# Refining a nanobody against a lipocalin-like protein

The target is a lipocalin-like protein from Bacteroidota.

Target sequence: MNRIYLISLIILLNISCNGFGPVDMSIETENFKISQDELLGKWKMDSFSYKYLSSFKNDSIIIEFKNDSTFILNTSSKLFDNKIDNTTVKGTWKIESFKREKSIILNFKDNISKELQIYKNDKDFQLWHFLSDPDSGERIRFLR

The binder is a nanobody, a single antibody domain whose framework carries the loops CDR1, CDR2 and CDR3.

Starting nanobody: EVQLVESGGGLVQAGGSLRLSCVASGIILDDDILAWYRQPPGNERDWVATIFEDVKNYADSVKGRFTVSRDNAKNTLYLQMNSLEPEDTATYYCWDHDNEIWGQGTLVTVSS

Structure prediction before any mutation:
């Protein structure tokens, strides 16, 4: 599925996917190389993501990946269930590959594990989490 | 009042093994994100390993040779170091991310 984000959205939202345009047709879903160093630093959740969240926060939602395999997120793991809160949490992260796709696995307290899928657009990366079936297009996105 | 105390360092020949310990007092380590760092002579501290619940992560330079673990009953973090190389020579520190406290360090010297 090339352009998983755009293609999935177009299939699900035929007319609305035309509004997203073909510019995202270059997003790669697999067969790219990435190192942990390329993911380090702060990533900001974009405004698109708020479409599918049940709450809002004035401050940007930011995840920061550190070179000691830890992360800081200024909301709880409930974000991955469409809810923002006023907490800040820490956990560990790693890159995993499955069937040539690459993901960040986030480990939160109490053995809670969440996934951010890694997508590449030319030399840029985007980190997505689908909130329901990928065909619905409902997702959060972290960009830098 | 809160302390982390490392021990188990020493002089070892290349190819040898050492086990480092980090004992906590004044806090309980059970759920904390814990890490080992090392500072080679004249250099900055480098990350070695992190443990969080059952999840363990390692720097590329030590993967397959070092194992981080903990014993919650003894409130102790461990680093098992195998197949030691001269480049592993450093002062080793434990770090508690939740409480943001460092240990005092234990020196490991690996001779060729």
């Amino acid at each position: 599925m090339n352009r998983i984000y755009l293609i999935s959205l177009i299939i699900l939202l035929n007319i609305s996917c035309n509004g997203f345009g073909p510019v995202d047709m270059s997003i790669e879903t697999e067969n790219f190389k990435i190192s942990q160093d390329e993911l380090l630093g702060k990533w900001k959740m974009d405004s698109f993501s708020y479409k599918y969240l049940s709450s809002f926060k004035n401050d940007s939602i930011i995840i920061e990946f550190k070179n000691d395999s830890t992360f800081i997120l200024n909301t709880s793991s409930k974000l991955f269930d469409n809810k923002i809160d006023n907490t800040t949490v820490k956990g560990t992260w790693k890159i995993e590959s499955f069937k040539r796709e690459k993901s960040i696995i986030l480990n939160f307290k109490d053995n809670i594990s969440k996934e951010l899928q890694i997508y590449k657009n030319d030399k840029d990366f985007q980190l997505w989490h689908f909130l329901s079936d990928p065909d619905s297009g409902e997702r959060i996105r972290f960009l830098r | 009042e809160v302390q982390l105390v490392e021990s188990g360092g020493g002089l070892v020949q290349a190819g040898g093994s050492l086990r480092l310990s980090c004992v906590a007092s004044g806090i309980i380590l059970d759920d904390d994100i814990l890490a080992w760092y090392r500072q080679p002579p004249g250099n900055e501290r480098d990350w070695v390993a992190t443990i969080f619940e059952d999840v363990k992560n390692y720097a590329d330079s030590v993967k397959g040779r070092f194992t981080v673990s903990r014993d919650n009953a003894k409130n102790t973090l461990y680093l098992q170091m195998n197949s030691l190389e001269p480049e592993d020579t450093a002062t080793y520190y434990c770090w508690d991310h939740d409480n943001e406290i460092w240990g005092q360090g234990t020196l490991v010297t690996v001779s060729s």

The site on the target spans the strand residues Ser69, Thr70, Lys90 to Lys94 and Asn107 to Lys109, together with the loop residues Asn67, Asp68, Asp110 and Asn111. Numbering runs sequentially along each chain and follows no antibody scheme.

Every structure and every verdict on binding here comes from computation, not measurement. Each candidate makes one replacement in the working design, meaning the best nanobody so far.

## Candidate 1: F52W

The binder's Phe52, in CDR2, rests against the target's Gly91, Thr92, Phe108 and Lys109. Tryptophan offers a larger aromatic ring system.

For the F52W variant, the predicted strength of binding shrinks sharply. No reliable bound arrangement emerges, so there are no new contacts to inspect, but the indole may be too bulky to lie against these strands. Phe52 stays.

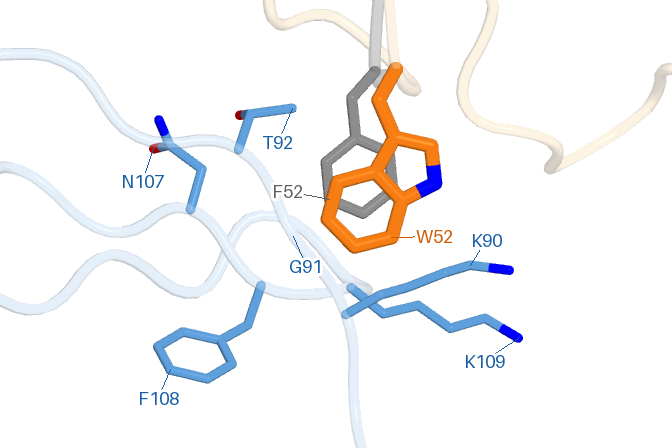
F52W, with the old side chain in gray, the new one in orange and target residues, including Gly91, Thr92, Phe108 and Lys109, in blue. Only one of the repeated predictions is pictured each time, with dashes for its possible hydrogen bonds; some don't hold up in repeat predictions, and the text doesn't count them.

## Candidate 2: N57F

Asn57, in the binder's CDR2, touches the target's Ser69. This replacement trades its small amide for a nonpolar ring.

Against the working design, N57F is predicted to bind more weakly. Phe57 keeps Ser69 and reaches the target's Thr92 and Lys94. The target's Lys109 gains a salt bridge to the binder's Asp98 but loses its packing with Asp31 and Glu53. The ring may win its extra contact by unsettling the neighboring loops, and Asn57 is retained.

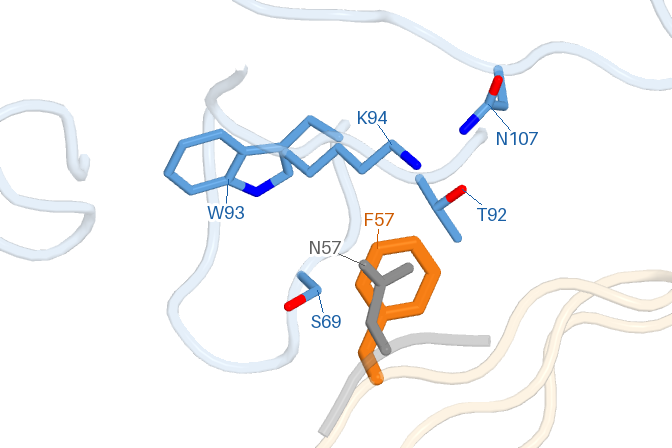
N57F beside the target's Ser69, Thr92 and Lys94.

## Candidate 3: H97F

The binder's His97, in CDR3, hydrogen bonds to the target's Asp68, leans on Thr70 and bonds through its own backbone to Lys90. Phenylalanine keeps a ring but has no nitrogens in it.

With the working design as reference, H97F is computed to be better. Phe97 keeps the backbone bond and lies against both Asp68 and Thr70, while the binder's Glu53 stops packing against the target's Asp110. The lost hydrogen bond to Asp68 seems dispensable, perhaps because it hardly repays the cost of stripping water from histidine. H97F enters the working design.

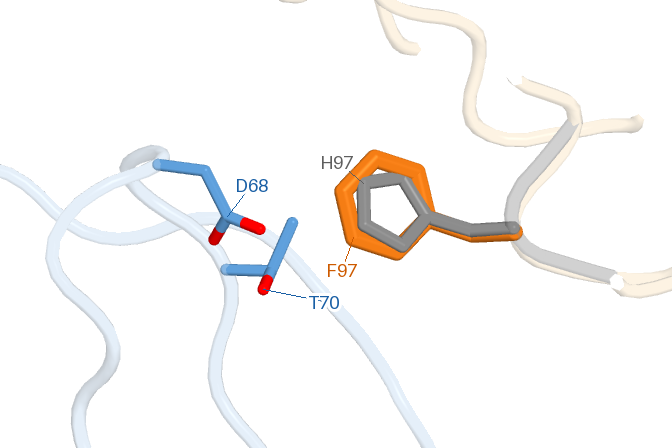
H97F with the target's Asp68 and Thr70.

## Candidate 4: T50S

Thr50, in the binder's CDR2, hydrogen bonds to the backbone of the target's Asp68. Serine retains the hydroxyl and drops the methyl group.

Predicted binding weakens for the T50S variant. Ser50 bonds to the target's Ser69 instead, and a salt bridge between the binder's Asp31 and the target's Lys109 is lost. Threonine's methyl probably helps aim the hydroxyl at the backbone. Thr50 stays.

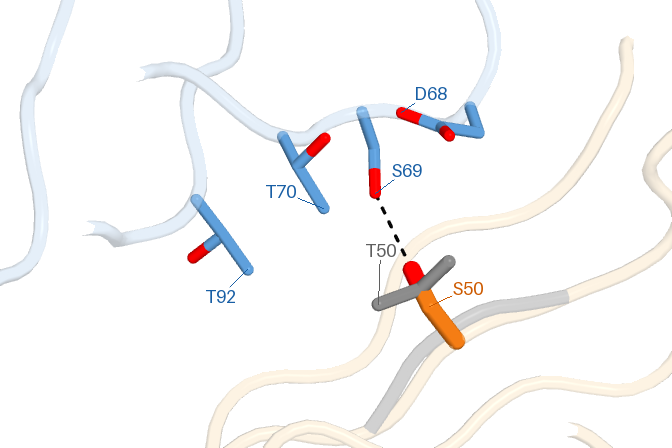
T50S near the target's Asp68, Ser69, Thr70 and Thr92.

## Candidate 5: F52W alongside H97F

Tryptophan again replaces the binder's Phe52 over the target's Gly91, Thr92, Phe108 and Lys109, now with Phe97 present in CDR3.

Set against the working design, the variant has far weaker modelled binding. Once more it cannot be placed on the target with confidence, suggesting that the CDR3 change makes no extra room here. The replacement is dropped.

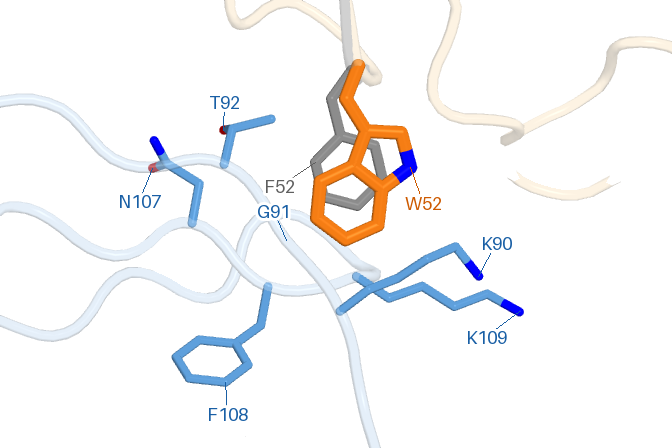
F52W among the target's Lys90 to Thr92 and Asn107 to Lys109.

## Candidate 6: I33F

The binder's Ile33, in CDR1, sits against the target's Lys90 and Gly91. Phenylalanine puts a longer, rigid side chain in place of a branched one.

The prediction for I33F comes out far worse than for the working design, with no trustworthy docked structure. Glycine lets a partner approach the strand closely, and the ring plausibly overfills that narrow space. Ile33 remains.

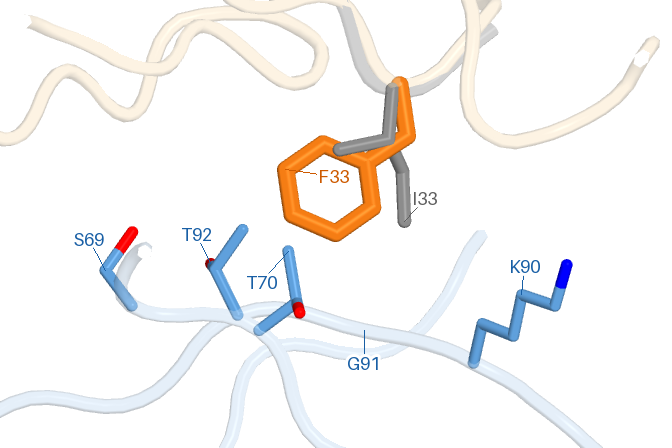
I33F laid onto the earlier design's pose, with the target's Ser69, Thr70, Lys90, Gly91 and Thr92.

## Candidate 7: F52Q

Glutamine, flexible and polar, replaces the binder's Phe52 where it covers the target's Gly91, Thr92, Phe108 and Lys109.

For the F52Q variant, the expected strength of binding persists. Gln52 gives up Phe108 and Lys109 but touches Gly91, Thr92 and Asn107, hydrogen bonding to the Thr92 side chain and the backbones of Thr92 and Asn107. The binder's Asp98 also pairs with Lys109. New polar bonds appear to offset the lost ring contact, and the working design keeps Phe52.

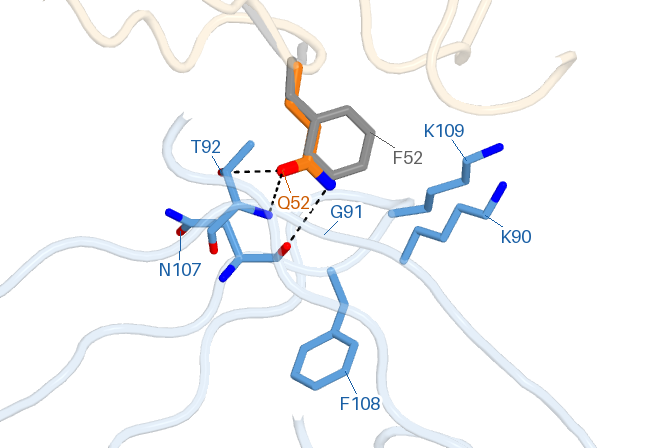
F52Q with the target's Gly91, Thr92 and Asn107 to Lys109.

## Candidate 8: D31Q

Asp31, in the binder's CDR1, lies against the target's Lys109 and forms a salt bridge with it. Glutamine removes the charge.

D31Q and the working design are predicted to be about equivalent. Gln31 only grazes Lys109, while the binder's Glu53 regains its packing against the target's Asp110. The salt bridge may be worth little, as often happens when water competes for both charges. Asp31 is kept.

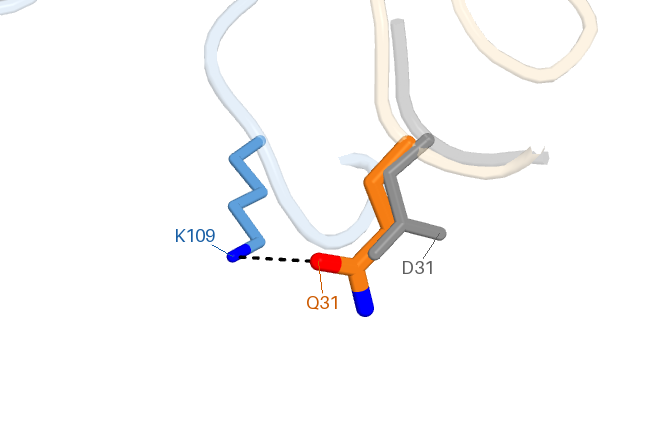
D31Q next to the target's Lys109.

## Candidate 9: V55P

The binder's Val55, in CDR2, contacts the target's Asn107. Proline is similar in size but restricts the backbone.

Relative to the working design, V55P is computed to bind about as well. Pro55 still meets Asn107, so the loop apparently accepts the restriction without profiting from it. Val55 stays.

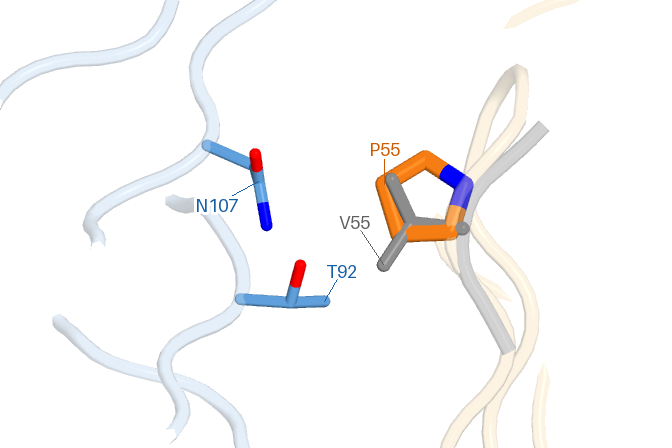
V55P near the target's Thr92 and Asn107.

## Candidate 10: F52R

Arginine brings a long, positively charged side chain to the spot where the binder's Phe52 meets the target's Gly91, Thr92, Phe108 and Lys109.

Predicted binding falls steeply for the F52R variant, and no dependable complex is found. Excess length, the cost of burying a charge and repulsion from the target's Lys90 and Lys109 are all possible causes. Phe52 is retained.

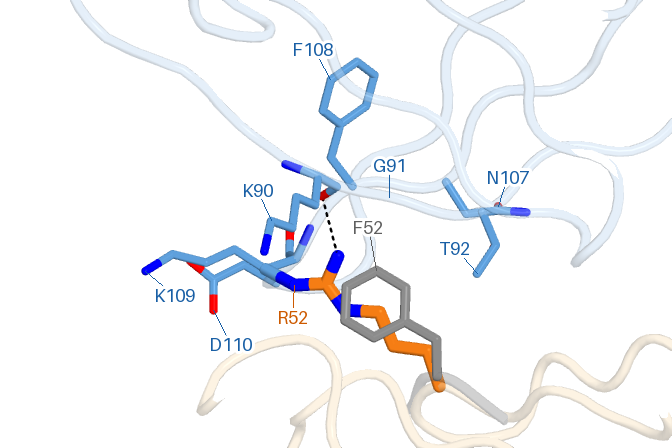
F52R among the target's Lys90 to Thr92 and Asn107 to Asp110.

## Candidate 11: E53I

Glu53, in the binder's CDR2, lies along the target's Lys109 and hydrogen bonds to the backbones of Asp110 and Asn111, close to the like charge of Asp110. Isoleucine removes both charge and polarity.

Beside the working design, E53I is the weaker binder in prediction. Ile53 merely brushes Asn111. The binder's Phe52 shifts from the target's Gly91 toward Asn107, and Lys109 loses packing with the binder's Asp31 while pairing with Asp98. The hydrogen bonds seem to matter more than relief from repulsion, so Glu53 stays.

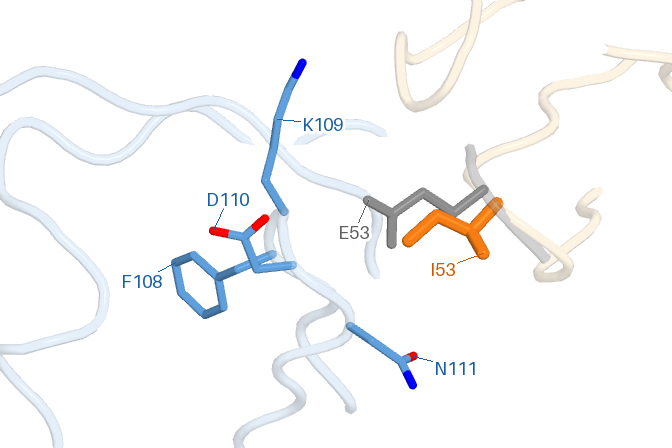
E53I beside the target's Phe108, Lys109, Asp110 and Asn111.

## Candidate 12: E53D

Aspartate keeps the charge of the binder's Glu53 but shortens the side chain that reaches the target's Lys109, Asp110 and Asn111.

Judged against the working design, E53D has worse computed binding. Asp53 makes only glancing contact with the target's Phe108, Asp110 and Asn111, and Lys109 leaves the binder's Asp31 for Asp98. Together with E53I, this suggests that the position needs reach as well as polarity. Glu53 is kept.

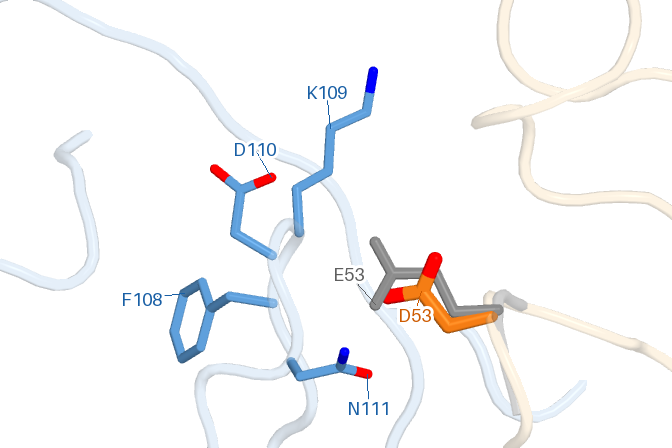
E53D with the target's Phe108 to Asn111.

## Candidate 13: F52L

Leucine is a smaller, still hydrophobic replacement for the binder's Phe52, which faces the target's Gly91, Thr92, Phe108 and Lys109.

For the F52L variant, the predicted strength of binding grows. Leu52 holds all those contacts and adds the target's Asn107, probably because its branched shape fits the strands more snugly than a flat ring. The binder's Asp98 gains a salt bridge to Lys109, although that pairing also appears in less favorable candidates and is unlikely to explain the gain alone. F52L joins H97F in the working design.

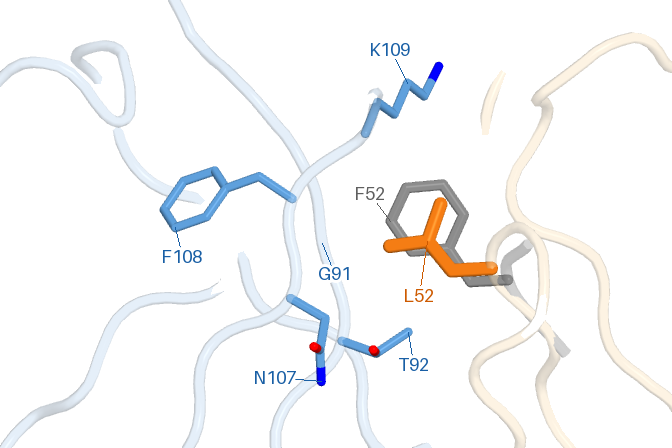
F52L against the target's Gly91, Thr92 and Asn107 to Lys109.

## Candidate 14: F97V

The binder's Phe97 touches the target's Asp68 and Thr70, and its backbone bonds to Lys90. Valine is nonpolar too, but much smaller.

F97V is expected to bind more strongly than the working design. Val97 keeps Thr70 and the backbone bond but leaves Asp68, and the binder's Asn57 gains a hydrogen bond to the target's Ser69. A compact group on Thr70 may be enough, letting nearby residues settle closer. The working design now carries Leu52 and Val97.

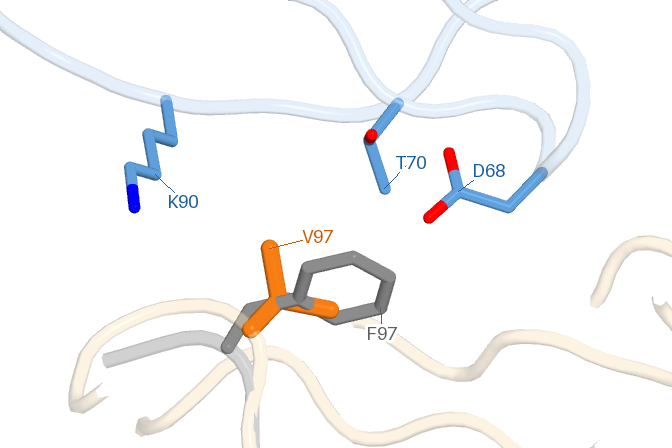
F97V with the target's Asp68, Thr70 and Lys90.

## Candidate 15: E53R

Arginine reverses the charge of the binder's Glu53, which contacts the target's Lys109 and bonds to the backbones of Asp110 and Asn111.

Modelled binding holds roughly steady for the E53R variant. Arg53 bonds to the backbones of the target's Phe108 and Lys109 and to Asn111, resting against Lys109 and Asn111. Lys109 trades the binder's Asp31 for Ile33, and Leu52 loses the target's Gly91. A long polar side chain of either charge seems able to serve here. Glu53 remains.

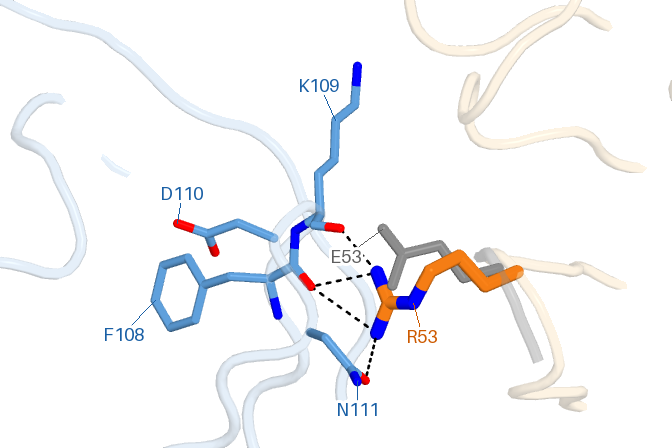
E53R beside the target's Phe108 to Asn111.

## Candidate 16: L52P

The binder's Leu52 spans the target's Gly91, Thr92 and Asn107 to Lys109. Proline curls its side chain back onto the backbone.

Versus the working design, L52P is predicted to be far weaker. Pro52 scarcely reaches Thr92. The binder's Trp47 loses its bond to the target's Asp68 backbone, and Glu53 loses both its Lys109 contact and its bond to Asp110. Proline likely leaves a gap and distorts CDR2 as well. Leu52 stays.

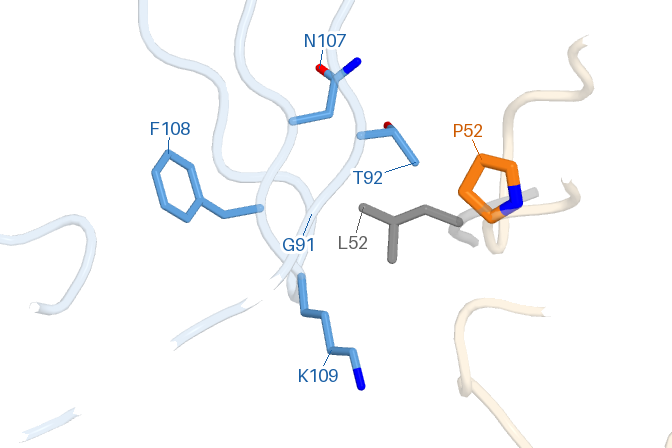
L52P with the target's Gly91, Thr92 and Asn107 to Lys109.

## Candidate 17: D32N

Asp32, in the binder's CDR1, has only marginal contact with the target's Lys109. Asparagine keeps its shape without the charge.

The computed result for D32N roughly matches the working design. Asn32 is just as peripheral, which suggests that this charge contributes little. The replacement is not carried forward.

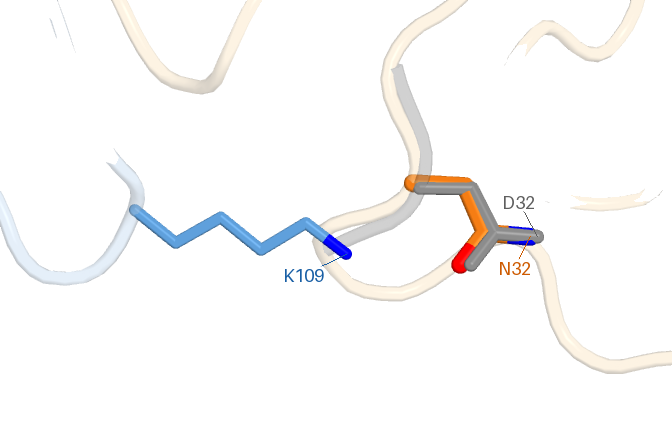
D32N near the target's Lys109.

## The design with F52L and H97V

The best design overall carries F52L and H97V, the latter reached by way of phenylalanine. It is predicted to bind far better than the starting nanobody, and its interface is modelled with confidence.

Final nanobody: EVQLVESGGGLVQAGGSLRLSCVASGIILDDDILAWYRQPPGNERDWVATILEDVKNYADSVKGRFTVSRDNAKNTLYLQMNSLEPEDTATYYCWDVDNEIWGQGTLVTVSS

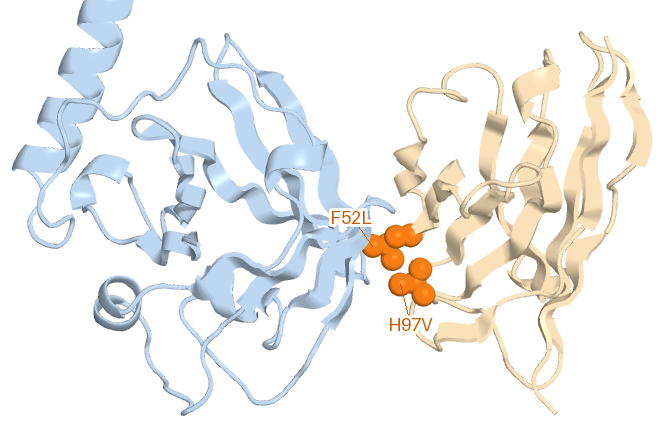
The whole final complex, with the target in pale blue, the binder in pale orange and the changed side chains, Leu52 and Val97, as orange spheres.

## What this target wants from a binder

The predictions favor moderately sized, branched hydrophobic side chains against the target's strands: Leu52 across Gly91, Thr92 and Asn107 to Lys109, Val97 on Thr70, and Ile33 on Lys90 and Gly91. Glutamine can match phenylalanine at binder position 52, but leucine fares best.

Around these, they favor polar groups that reach the target's backbone, namely Thr50 for Asp68 and a long side chain, glutamate or arginine, at position 53. In the final model, the binder's Tyr37 and Trp47 also hold Asp68, while its Asp98 and Glu100 pair with the target's Lys109 and Lys90, though no candidate tests those binder residues. Positions 31, 32 and 55 tolerate the replacements tried.

The predictions argue against tryptophan, arginine or proline at binder position 52, phenylalanine at 33 or 57, serine at 50, and a short or nonpolar side chain at 53.